The starting design is a 120-residue nanobody (VHH) directed at a HicA family toxin from Anaerolineae, part of a type II toxin-antitoxin system. Every structure and binding outcome here is computed; none is measured.

Target sequence: MPKLRRLNGLDLVRIFEQFGFVVIRIRGSHHVLRRSSKVLHADGTVHEETQTVNIPVHGAKPLGSGLLKRIYRESSLYLSEDDLRTHFYSD

Starting nanobody: QVQLQESGGGLVQAGGSLRLSCAASGSTFSIKLMGWYRQAPGKEREFVAGILRNGAAAYADSVKGRFTISRDNDTVYLQMNSLKPEDTAVYYCAALKTRDFDSPGLSAYWGQGTQVTVSS

The predicted pose of the binder on its target:
């Protein structure tokens, strides 16, 4: 049974940087990360799309599991879930 | 695991043509986009062309009208016509688990690369 990892905010920042996100702003405890990419759609159109993720960083304290699962679920809409899963879940 | 096998590179005179092919094998069901990238000496790797399973394709502006990408199941082809010295590069086949093509990162499997050299 896969187990959700205990990840703190800086762990998540490091994970998202591996997927091409860049920290563009730090506001209080939140790191704002952004990625822009060109996406080829099934109708043959190409759109430049921007994804933003906000990560609360409170030192070494792990994020709550609800917030981790929400970040995972939202990110899997535009990142490869197979690759993302290995960072969020252990086995 | 996906493996990519490329072929078709070589030396050609300006104005000539080459056809690259790339066959994907292994667990290919997760692959959403296959395509070609190239890297010239001293430059960053750049997108050339990509194609979805339904045949929808995108091209870099520098190759539009000269290159045609096509797909037969898990094999992709790049027909390169009217070649210019500026097209000289190592061409890499890529298989992407996403439709994001200009920064594929960890979502891509890569071929070994094949050299294309266009002489004037």
């Amino acid at each position: 049974m896969p187990k959700l990892r205990r990840l703190n905010g800086l762990d998540l920042v490091r994970i998202f940087e591996q997927f091409g996100f860049v920290v563009i702003r730090i506001r209080g405890s939140h790191h704002v990360l952004r990625r822009s990419s060109k996406v080829l759609h099934a109708d043959g159109t190409v759109h430049e799309e921007t994804q933003t993720v906000n990560i609360p960083v409170h030192g070494a304290k792990p994020l709550g599991s609800g917030l981790l699962k929400r970040i995972y679920r939202e990110s899997s809409l535009y990142l490869s879930e197979d690759d993302l899963r290995t960072h969020f879940y252990s086995d | 695991q996906v493996q990519l096998q490329e072929s078709g590179g070589g030396l050609v005179q300006a104005g000539g043509s080459l056809r690259l092919s790339c066959a994907a094998s292994g667990s290919t069901f997760s692959i959403k986009l296959m395509g070609w990238y190239r890297q010239a000496p001293g430059k960053e790797r750049e997108f050339v062309a990509g194609i979805l399973r339904n045949g929808a394709a995108a091209y870099a502006d520098s190759v539009k009208g000269r290159f045609t990408i096509s797909r037969d199941n898990d094999t992709v082809y790049l027909q390169m016509n009217s070649l210019k010295p500026e097209d000289t590069a190592v061409y890499y086949c890529a298989a992407l688990k996403t439709r994001d093509f200009d920064s594929p990162g960890l979502s891509a499997y890569w071929g070994q690369g094949t050299q294309v050299t266009v002489s004037s």

Numbering is sequential along each chain rather than by an antibody scheme. The binder's CDR3 lies along a target strand, with R99 and F101 pairing their backbones with target L40 and K38. Binder D100 forms a salt bridge with target R35, and D102 rests against S37 and K38. Binder L33 in CDR1, with L52 and A58 in CDR2, surrounds target L40, while N54 hydrogen-bonds to the backbone of target A42. On the target's helices, D83 forms a salt bridge with binder K97, and Q18 touches binder L106.

Each round makes substitutions in the parent sequence, meaning the best design so far, and is judged against it.

Round 1. What is the expected binding outcome of L52->Q, in CDR2?

Prediction: Likely impaired. The leucine packs against target L40, whereas the glutamine variant cannot be placed reliably on the target. An amide probably makes a poor substitute for that hydrocarbon contact. The parent sequence stands.

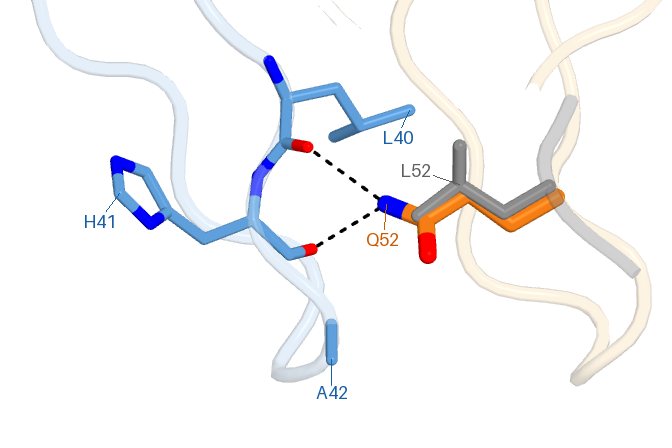
L52->Q near target L40, H41 and A42, with the old side chain gray, the new one orange and target residues blue. In every panel, a dashed line is a polar contact in that particular model; the text counts only contacts that most of the models share.

Round 2. Does F101->K, in CDR3, give better predicted affinity than the parent sequence has?

Prediction: No, far poorer. The phenylalanine lies against target K38, V39, L40 and V46, and with lysine no dependable arrangement emerges. A positive charge plausibly fits badly on a mostly nonpolar patch beside another lysine. F101 stays.

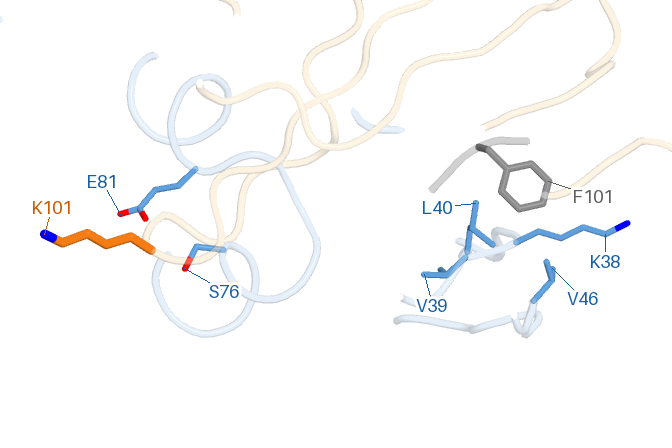
F101->K laid onto the earlier design's pose, with target K38, V39, L40 and V46.

Round 3. Does F101->I undermine what the parent sequence does well?

Prediction: No, it builds on it. Isoleucine keeps the backbone bond to target K38 and the packing on K38 and V46, but gives up V39 and L40. Binder A56 now meets target A42. Beta-branched residues favor extended backbones, which may help more than the lost packing hurts. I101 is carried forward.

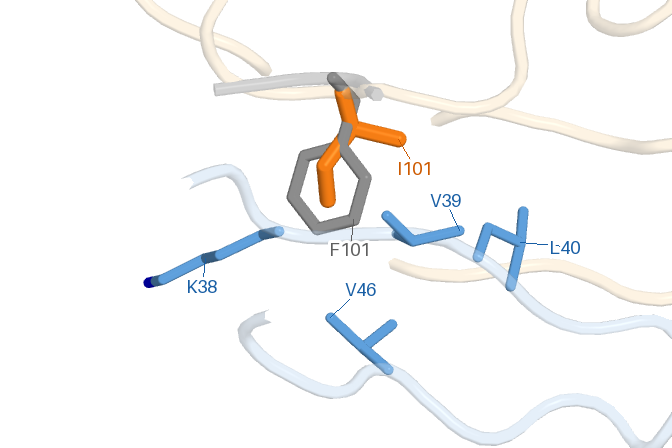
F101->I beside target K38, V39, L40 and V46.

Round 4. Would swapping the parent sequence for the L52->R variant improve our hit?

Prediction: Yes, an improvement. Leucine touches only target L40; arginine extends along L40, H41 and A42 and hydrogen-bonds to the L40 backbone, while binder R99 loses its side-chain bond there. Arginine is longer than glutamine, which may let it supply both nonpolar packing and a well-placed donor. R52 joins I101.

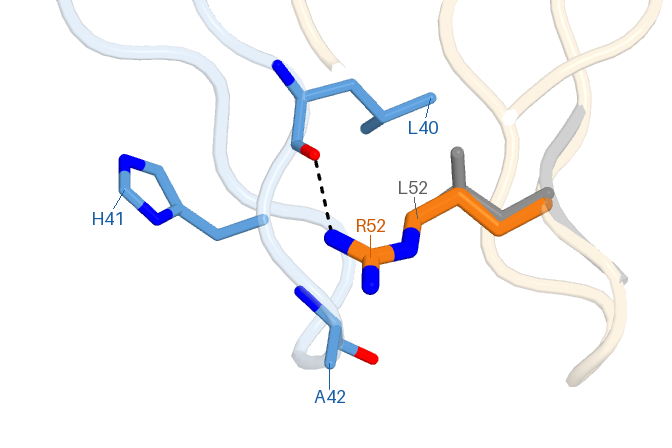
L52->R beside target L40, H41 and A42.

Round 5. How is S107->P, in CDR3, expected to affect binding?

Prediction: Binding is likely impaired. In the current parent sequence, the serine hydrogen-bonds to target D83. Proline has no donor and leans on target S80 instead, apparently too little compensation in this setting. The substitution is not kept.

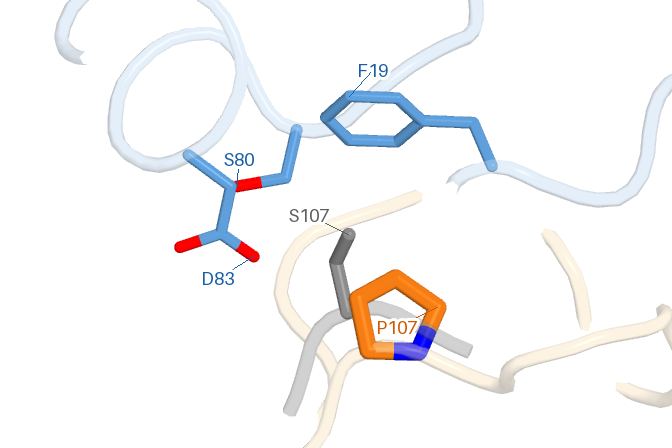
S107->P near target F19, S80 and D83.

Round 6. Does D100->I, in CDR3, raise the predicted affinity?

Prediction: No, it lowers it. Isoleucine still touches target S37 but forfeits the hydrogen bond to it and the salt bridge with R35. Binder R99 also leaves target V39. Nothing evidently replaces these interactions here, and D100 stays.

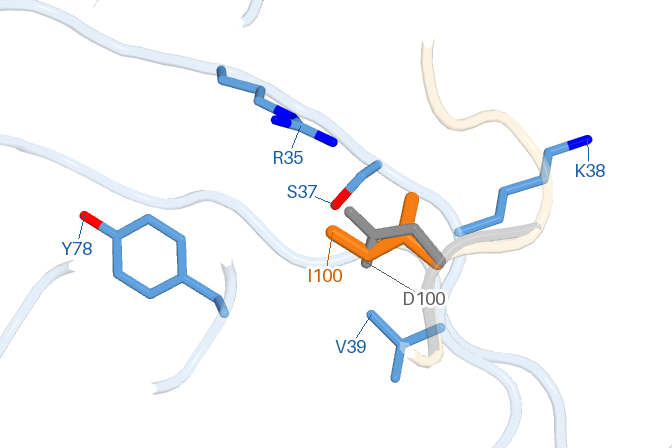
D100->I among target R35, S37, K38, V39 and Y78.

Round 7. Does I101->M undermine the parent sequence's modelled binding?

Prediction: Yes, severely. The backbone bond to target K38 survives and V46 remains in contact, but the side chain shifts from K38 to L40, and binder L33 loses its hold on L40. Hydrophobicity alone seems insufficient: flexible methionine may fit less well than a branched or ring-shaped residue. I101 stays.

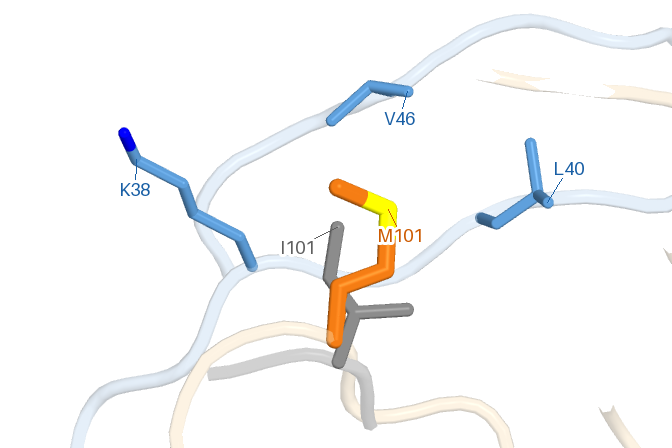
I101->M beside target K38, L40 and V46.

Round 8. Would adopting A56->D, in CDR2, improve our hit?

Prediction: No, a large setback. Alanine only grazes target L40, H41, A42 and G44, yet the aspartate variant has no trustworthy placement. Added bulk and a negative charge near target D43 could both contribute. A56 stays.

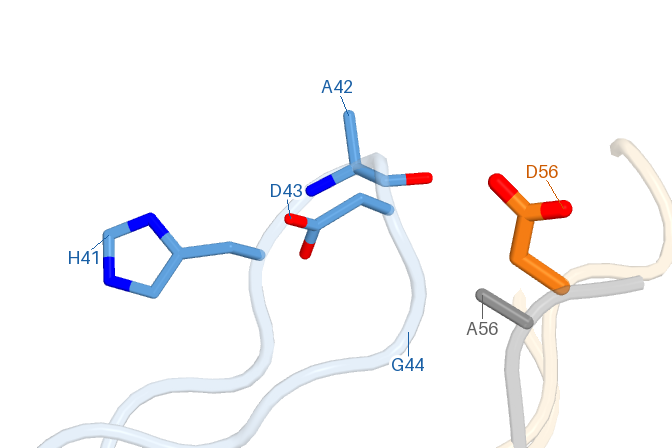
A56->D beside target H41, A42, D43 and G44.

Round 9. What binding outcome is expected from D100->S?

Prediction: Likely impaired. Serine preserves the hydrogen bond to target S37 but not the salt bridge with R35. Binder T98 also loses target L79, and R99 loses V39. With rounds 6 and 9 both dropping the salt bridge, the charge appears useful in this parent sequence, which stands.

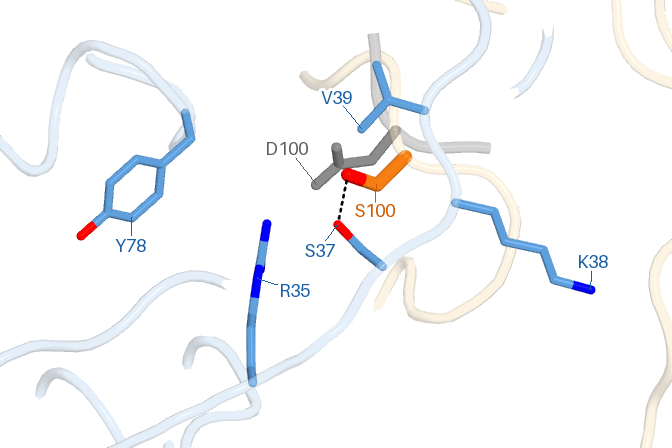
D100->S among target R35, S37, K38, V39 and Y78.

Round 10. Does A56->Y give better predicted affinity?

Prediction: No, poorer. Tyrosine replaces alanine's glancing contacts with packing on target D43 and G44, and those contacts do not explain the decline. Together with the aspartate result, it suggests that a small residue suits this spot beside the target loop. A56 is retained.

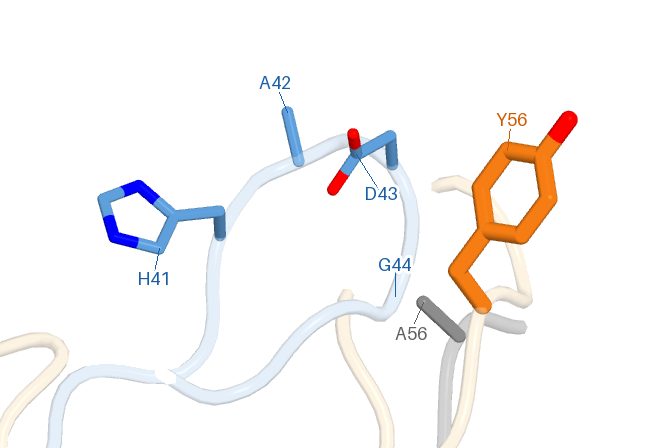
A56->Y beside target H41, A42, D43 and G44.

Round 11. Do D100->I and S107->P together undermine what the parent sequence does well?

Prediction: No, they build on it. I100 touches target S37 without aspartate's polar bonds, and P107 exchanges serine's bond to D83 for packing on Y78 and L79. The intervening loop gains contacts: binder S103 hydrogen-bonds to target S37, P104 packs on F19, and G105 pairs its backbone with S80. Binder K97 loses its salt bridge with D83, and T98 leaves L79 and S80.

Each substitution alone is predicted to hurt, so the gain belongs to the pair, probably because together they let CDR3 settle differently. Both are carried forward.

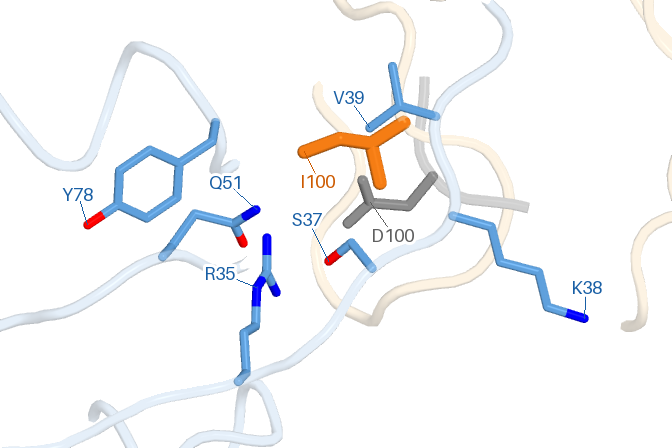
D100->I among target R35, S37, K38, V39, Q51 and Y78.

Round 12. Would the variant with R52->L and P104->N improve our hit?

Prediction: No, a large setback. L52 keeps only the packing on target L40, losing H41, A42 and the backbone bond. N104 merely brushes target R35, where proline packs on F19 and bonds to R35 through its backbone. Binder S103 also loses S37. Renewed contacts from binder A56 and R99 evidently fall short. Blame cannot be divided from this round, and neither substitution is kept.

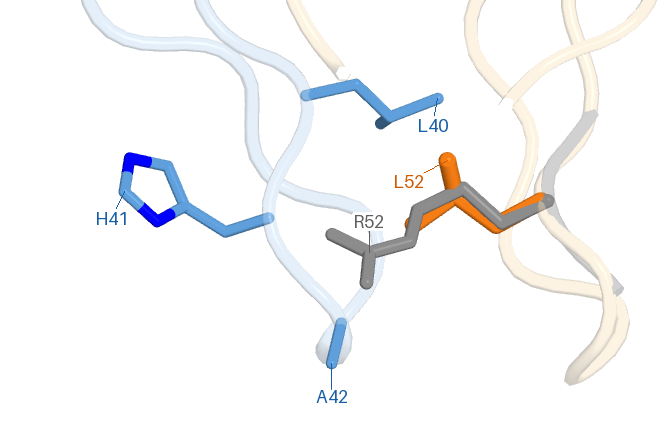
R52->L beside target L40, H41 and A42, with the old binder laid onto the new pose.

Round 13. What is the expected binding outcome of G105->L, in CDR3?

Prediction: Likely much impaired. Glycine pairs its backbone with target S80, while the leucine variant finds no reliable position. The loop may need glycine's unusual backbone angles, or simply lack room for a side chain. G105 stays.

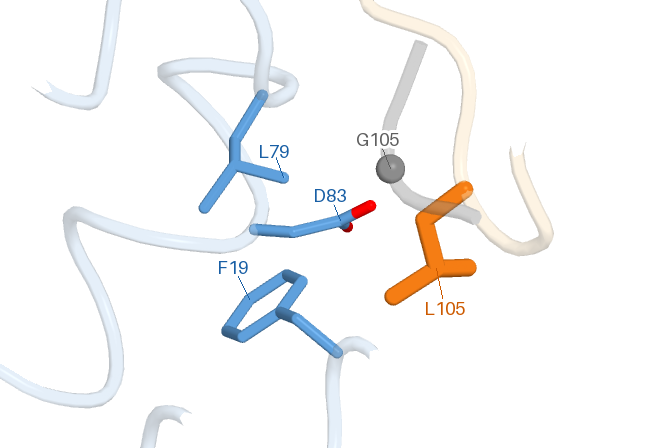
G105->L near target F19, L79 and D83.

Round 14. Do I100->N and I101->E give better predicted affinity?

Prediction: No, far poorer. The isoleucines lie against target S37 and K38, with I101 also bonded backbone to backbone. The polar pair yields no credible complex, despite the positive target residues nearby. Lost nonpolar packing is a plausible cause, though the two effects cannot be separated. Both isoleucines stay.

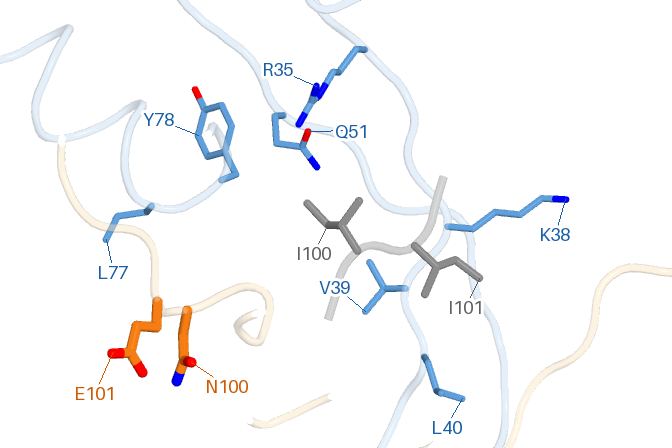
I100->N and I101->E laid onto the earlier design's pose, with target R35, K38, V39, L40 and Y78.

Round 15. Does P104->S undermine the parent sequence's modelled binding?

Prediction: Yes, severely. Serine retains the backbone bond to target R35 but loses F19, even as binder I100 gains Y78 and I101 gains V46. This round isolates position 104 and suggests that proline's packing, its rigidity or both are important. P104 stays.

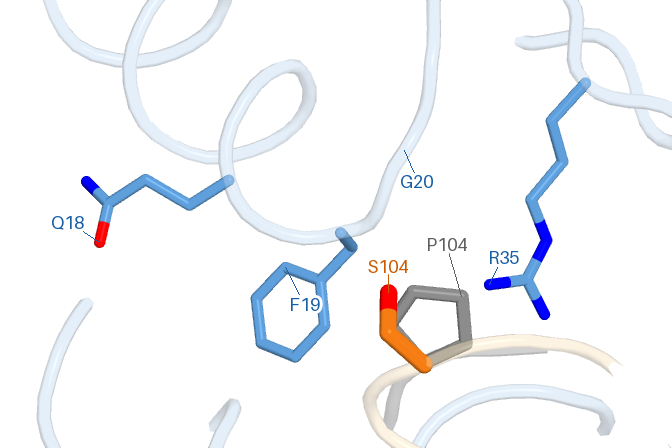
P104->S near target Q18, F19, G20 and R35.

Round 16. Would switching to I100->V with P107->T improve our hit?

Prediction: No, a large setback. Valine touches target S37 as isoleucine does. Threonine leaves Y78 and L79 and hydrogen-bonds to S80 and D83. Binder A56 gains target A42 and I101 gains V46, but S103 loses S37, and P104 loses F19 and R35. The loop's disturbed seating probably outweighs the new bonds, though neither substitution can be singled out. The parent sequence stands.

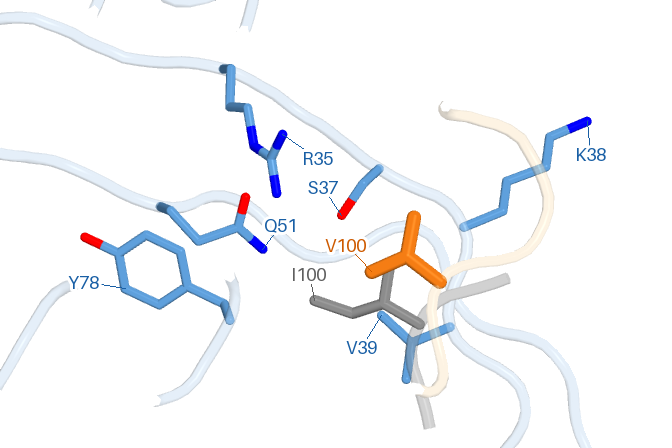
I100->V among target R35, S37, K38, V39, Q51 and Y78.

Round 17. How is P107->F expected to affect binding?

Prediction: Binding is likely much impaired. Phenylalanine keeps target L79, drops Y78 and reaches F19 and S80. The salt bridge from binder K97 to D83 returns, along with contacts from A56 and I101. Again, however, S103 and P104 lose their partners. The ring may displace P104 from F19, or the loop may need proline's constraint. P107 stays.

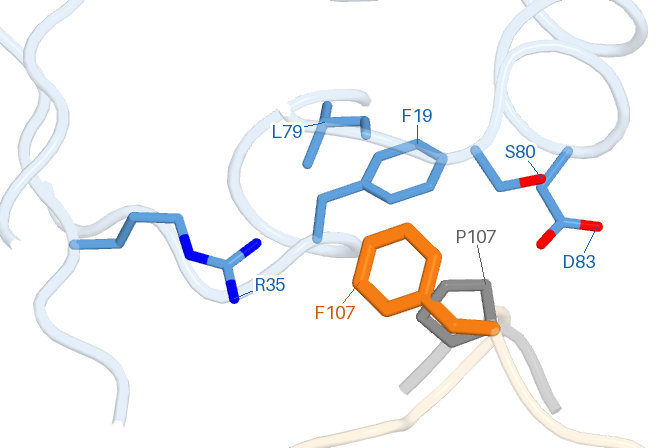
P107->F near target F19, R35, L79, S80 and D83, with the old binder laid onto the new pose.

Round 18. Do G50->A in CDR2 and L106->F in CDR3 give better predicted affinity?

Prediction: No, poorer. Position 50 only skims target L40 before and after. Position 106 remains marginal, brushing S80 and now Y78, while binder P107 gains S80. These contacts neither explain the decline nor assign it to one substitution. Neither is kept.

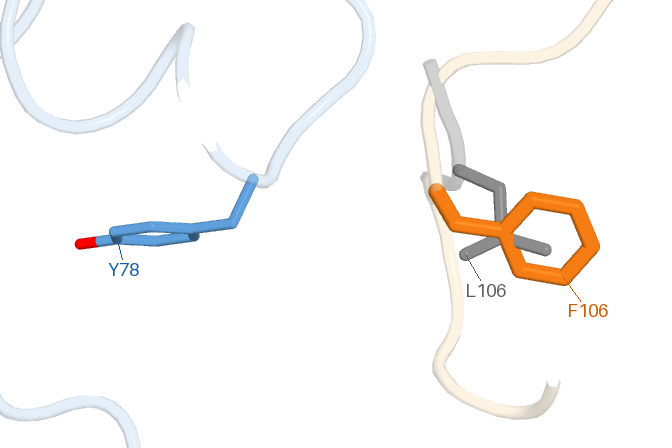
L106->F near target Y78.

Round 19. Does I101->F undermine what the parent sequence does well?

Prediction: No, it keeps pace. Both residues bond to the backbone of target K38 and pack against it, and phenylalanine adds V39, L40 and V46 without a predicted gain. Isoleucine's advantage in round 3 thus seems to depend on the surrounding sequence. I101 is retained.

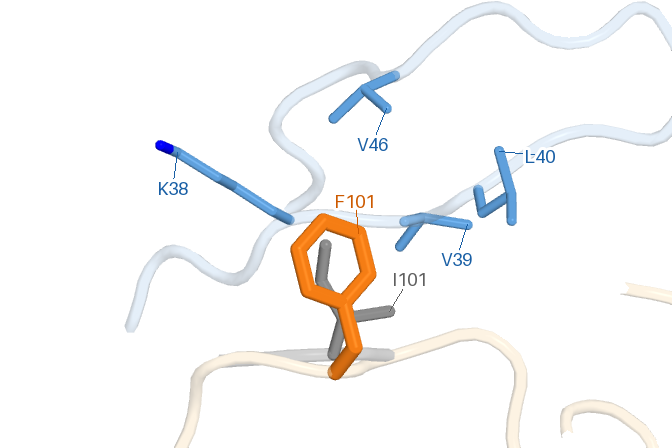
I101->F beside target K38, V39, L40 and V46.

The best design overall comes from round 11 and carries L52->R, D100->I, F101->I and S107->P. It is predicted to bind far better than the starting design, although its modelled interface is only moderately certain.

Final sequence: QVQLQESGGGLVQAGGSLRLSCAASGSTFSIKLMGWYRQAPGKEREFVAGIRRNGAAAYADSVKGRFTISRDNDTVYLQMNSLKPEDTAVYYCAALKTRIIDSPGLPAYWGQGTQVTVSS

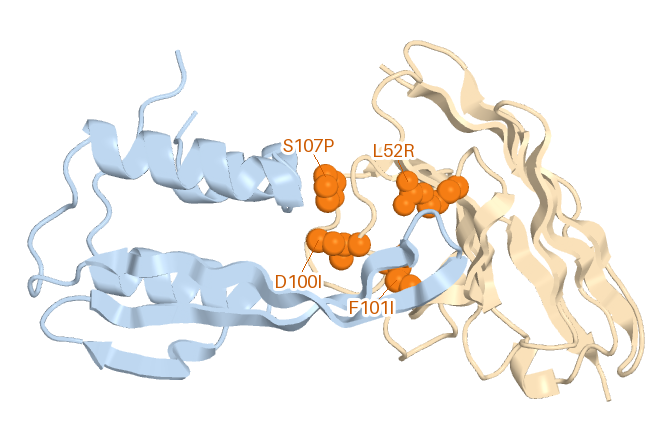
The whole final complex, with the target pale blue, the binder pale orange and side chains that differ from the start as orange spheres.

The predictions favor a binder that pairs with the target's exposed strand, through the backbones of binder 99 and 101 at target L40 and K38, with D102 and S103 alongside at S37 and K38. Position 101 does best with isoleucine or phenylalanine. Around target L40 to A42, binder L33 and A58 supply nonpolar packing, N54 supplies a hydrogen bond, and arginine at 52 supplies both. Position 56 is best left small.

The predictions also favor a CDR3 shaped to span target F19 and Y78 to S80: proline at 104 against F19, glycine at 105 for the backbone bond to S80, and proline at 107 against Y78 and L79. P107 and I100 are favored as a pair; without that pairing, aspartate at 100 and serine at 107 fare better.

Substitutions to avoid, on these predictions, are charged residues or methionine at 101, glutamine at 52, aspartate or tyrosine at 56, and the replacements tried for P104, G105 and P107. Extra contacts, even a salt bridge to target D83, do not pay in the models when the CDR3 loop loses its seat.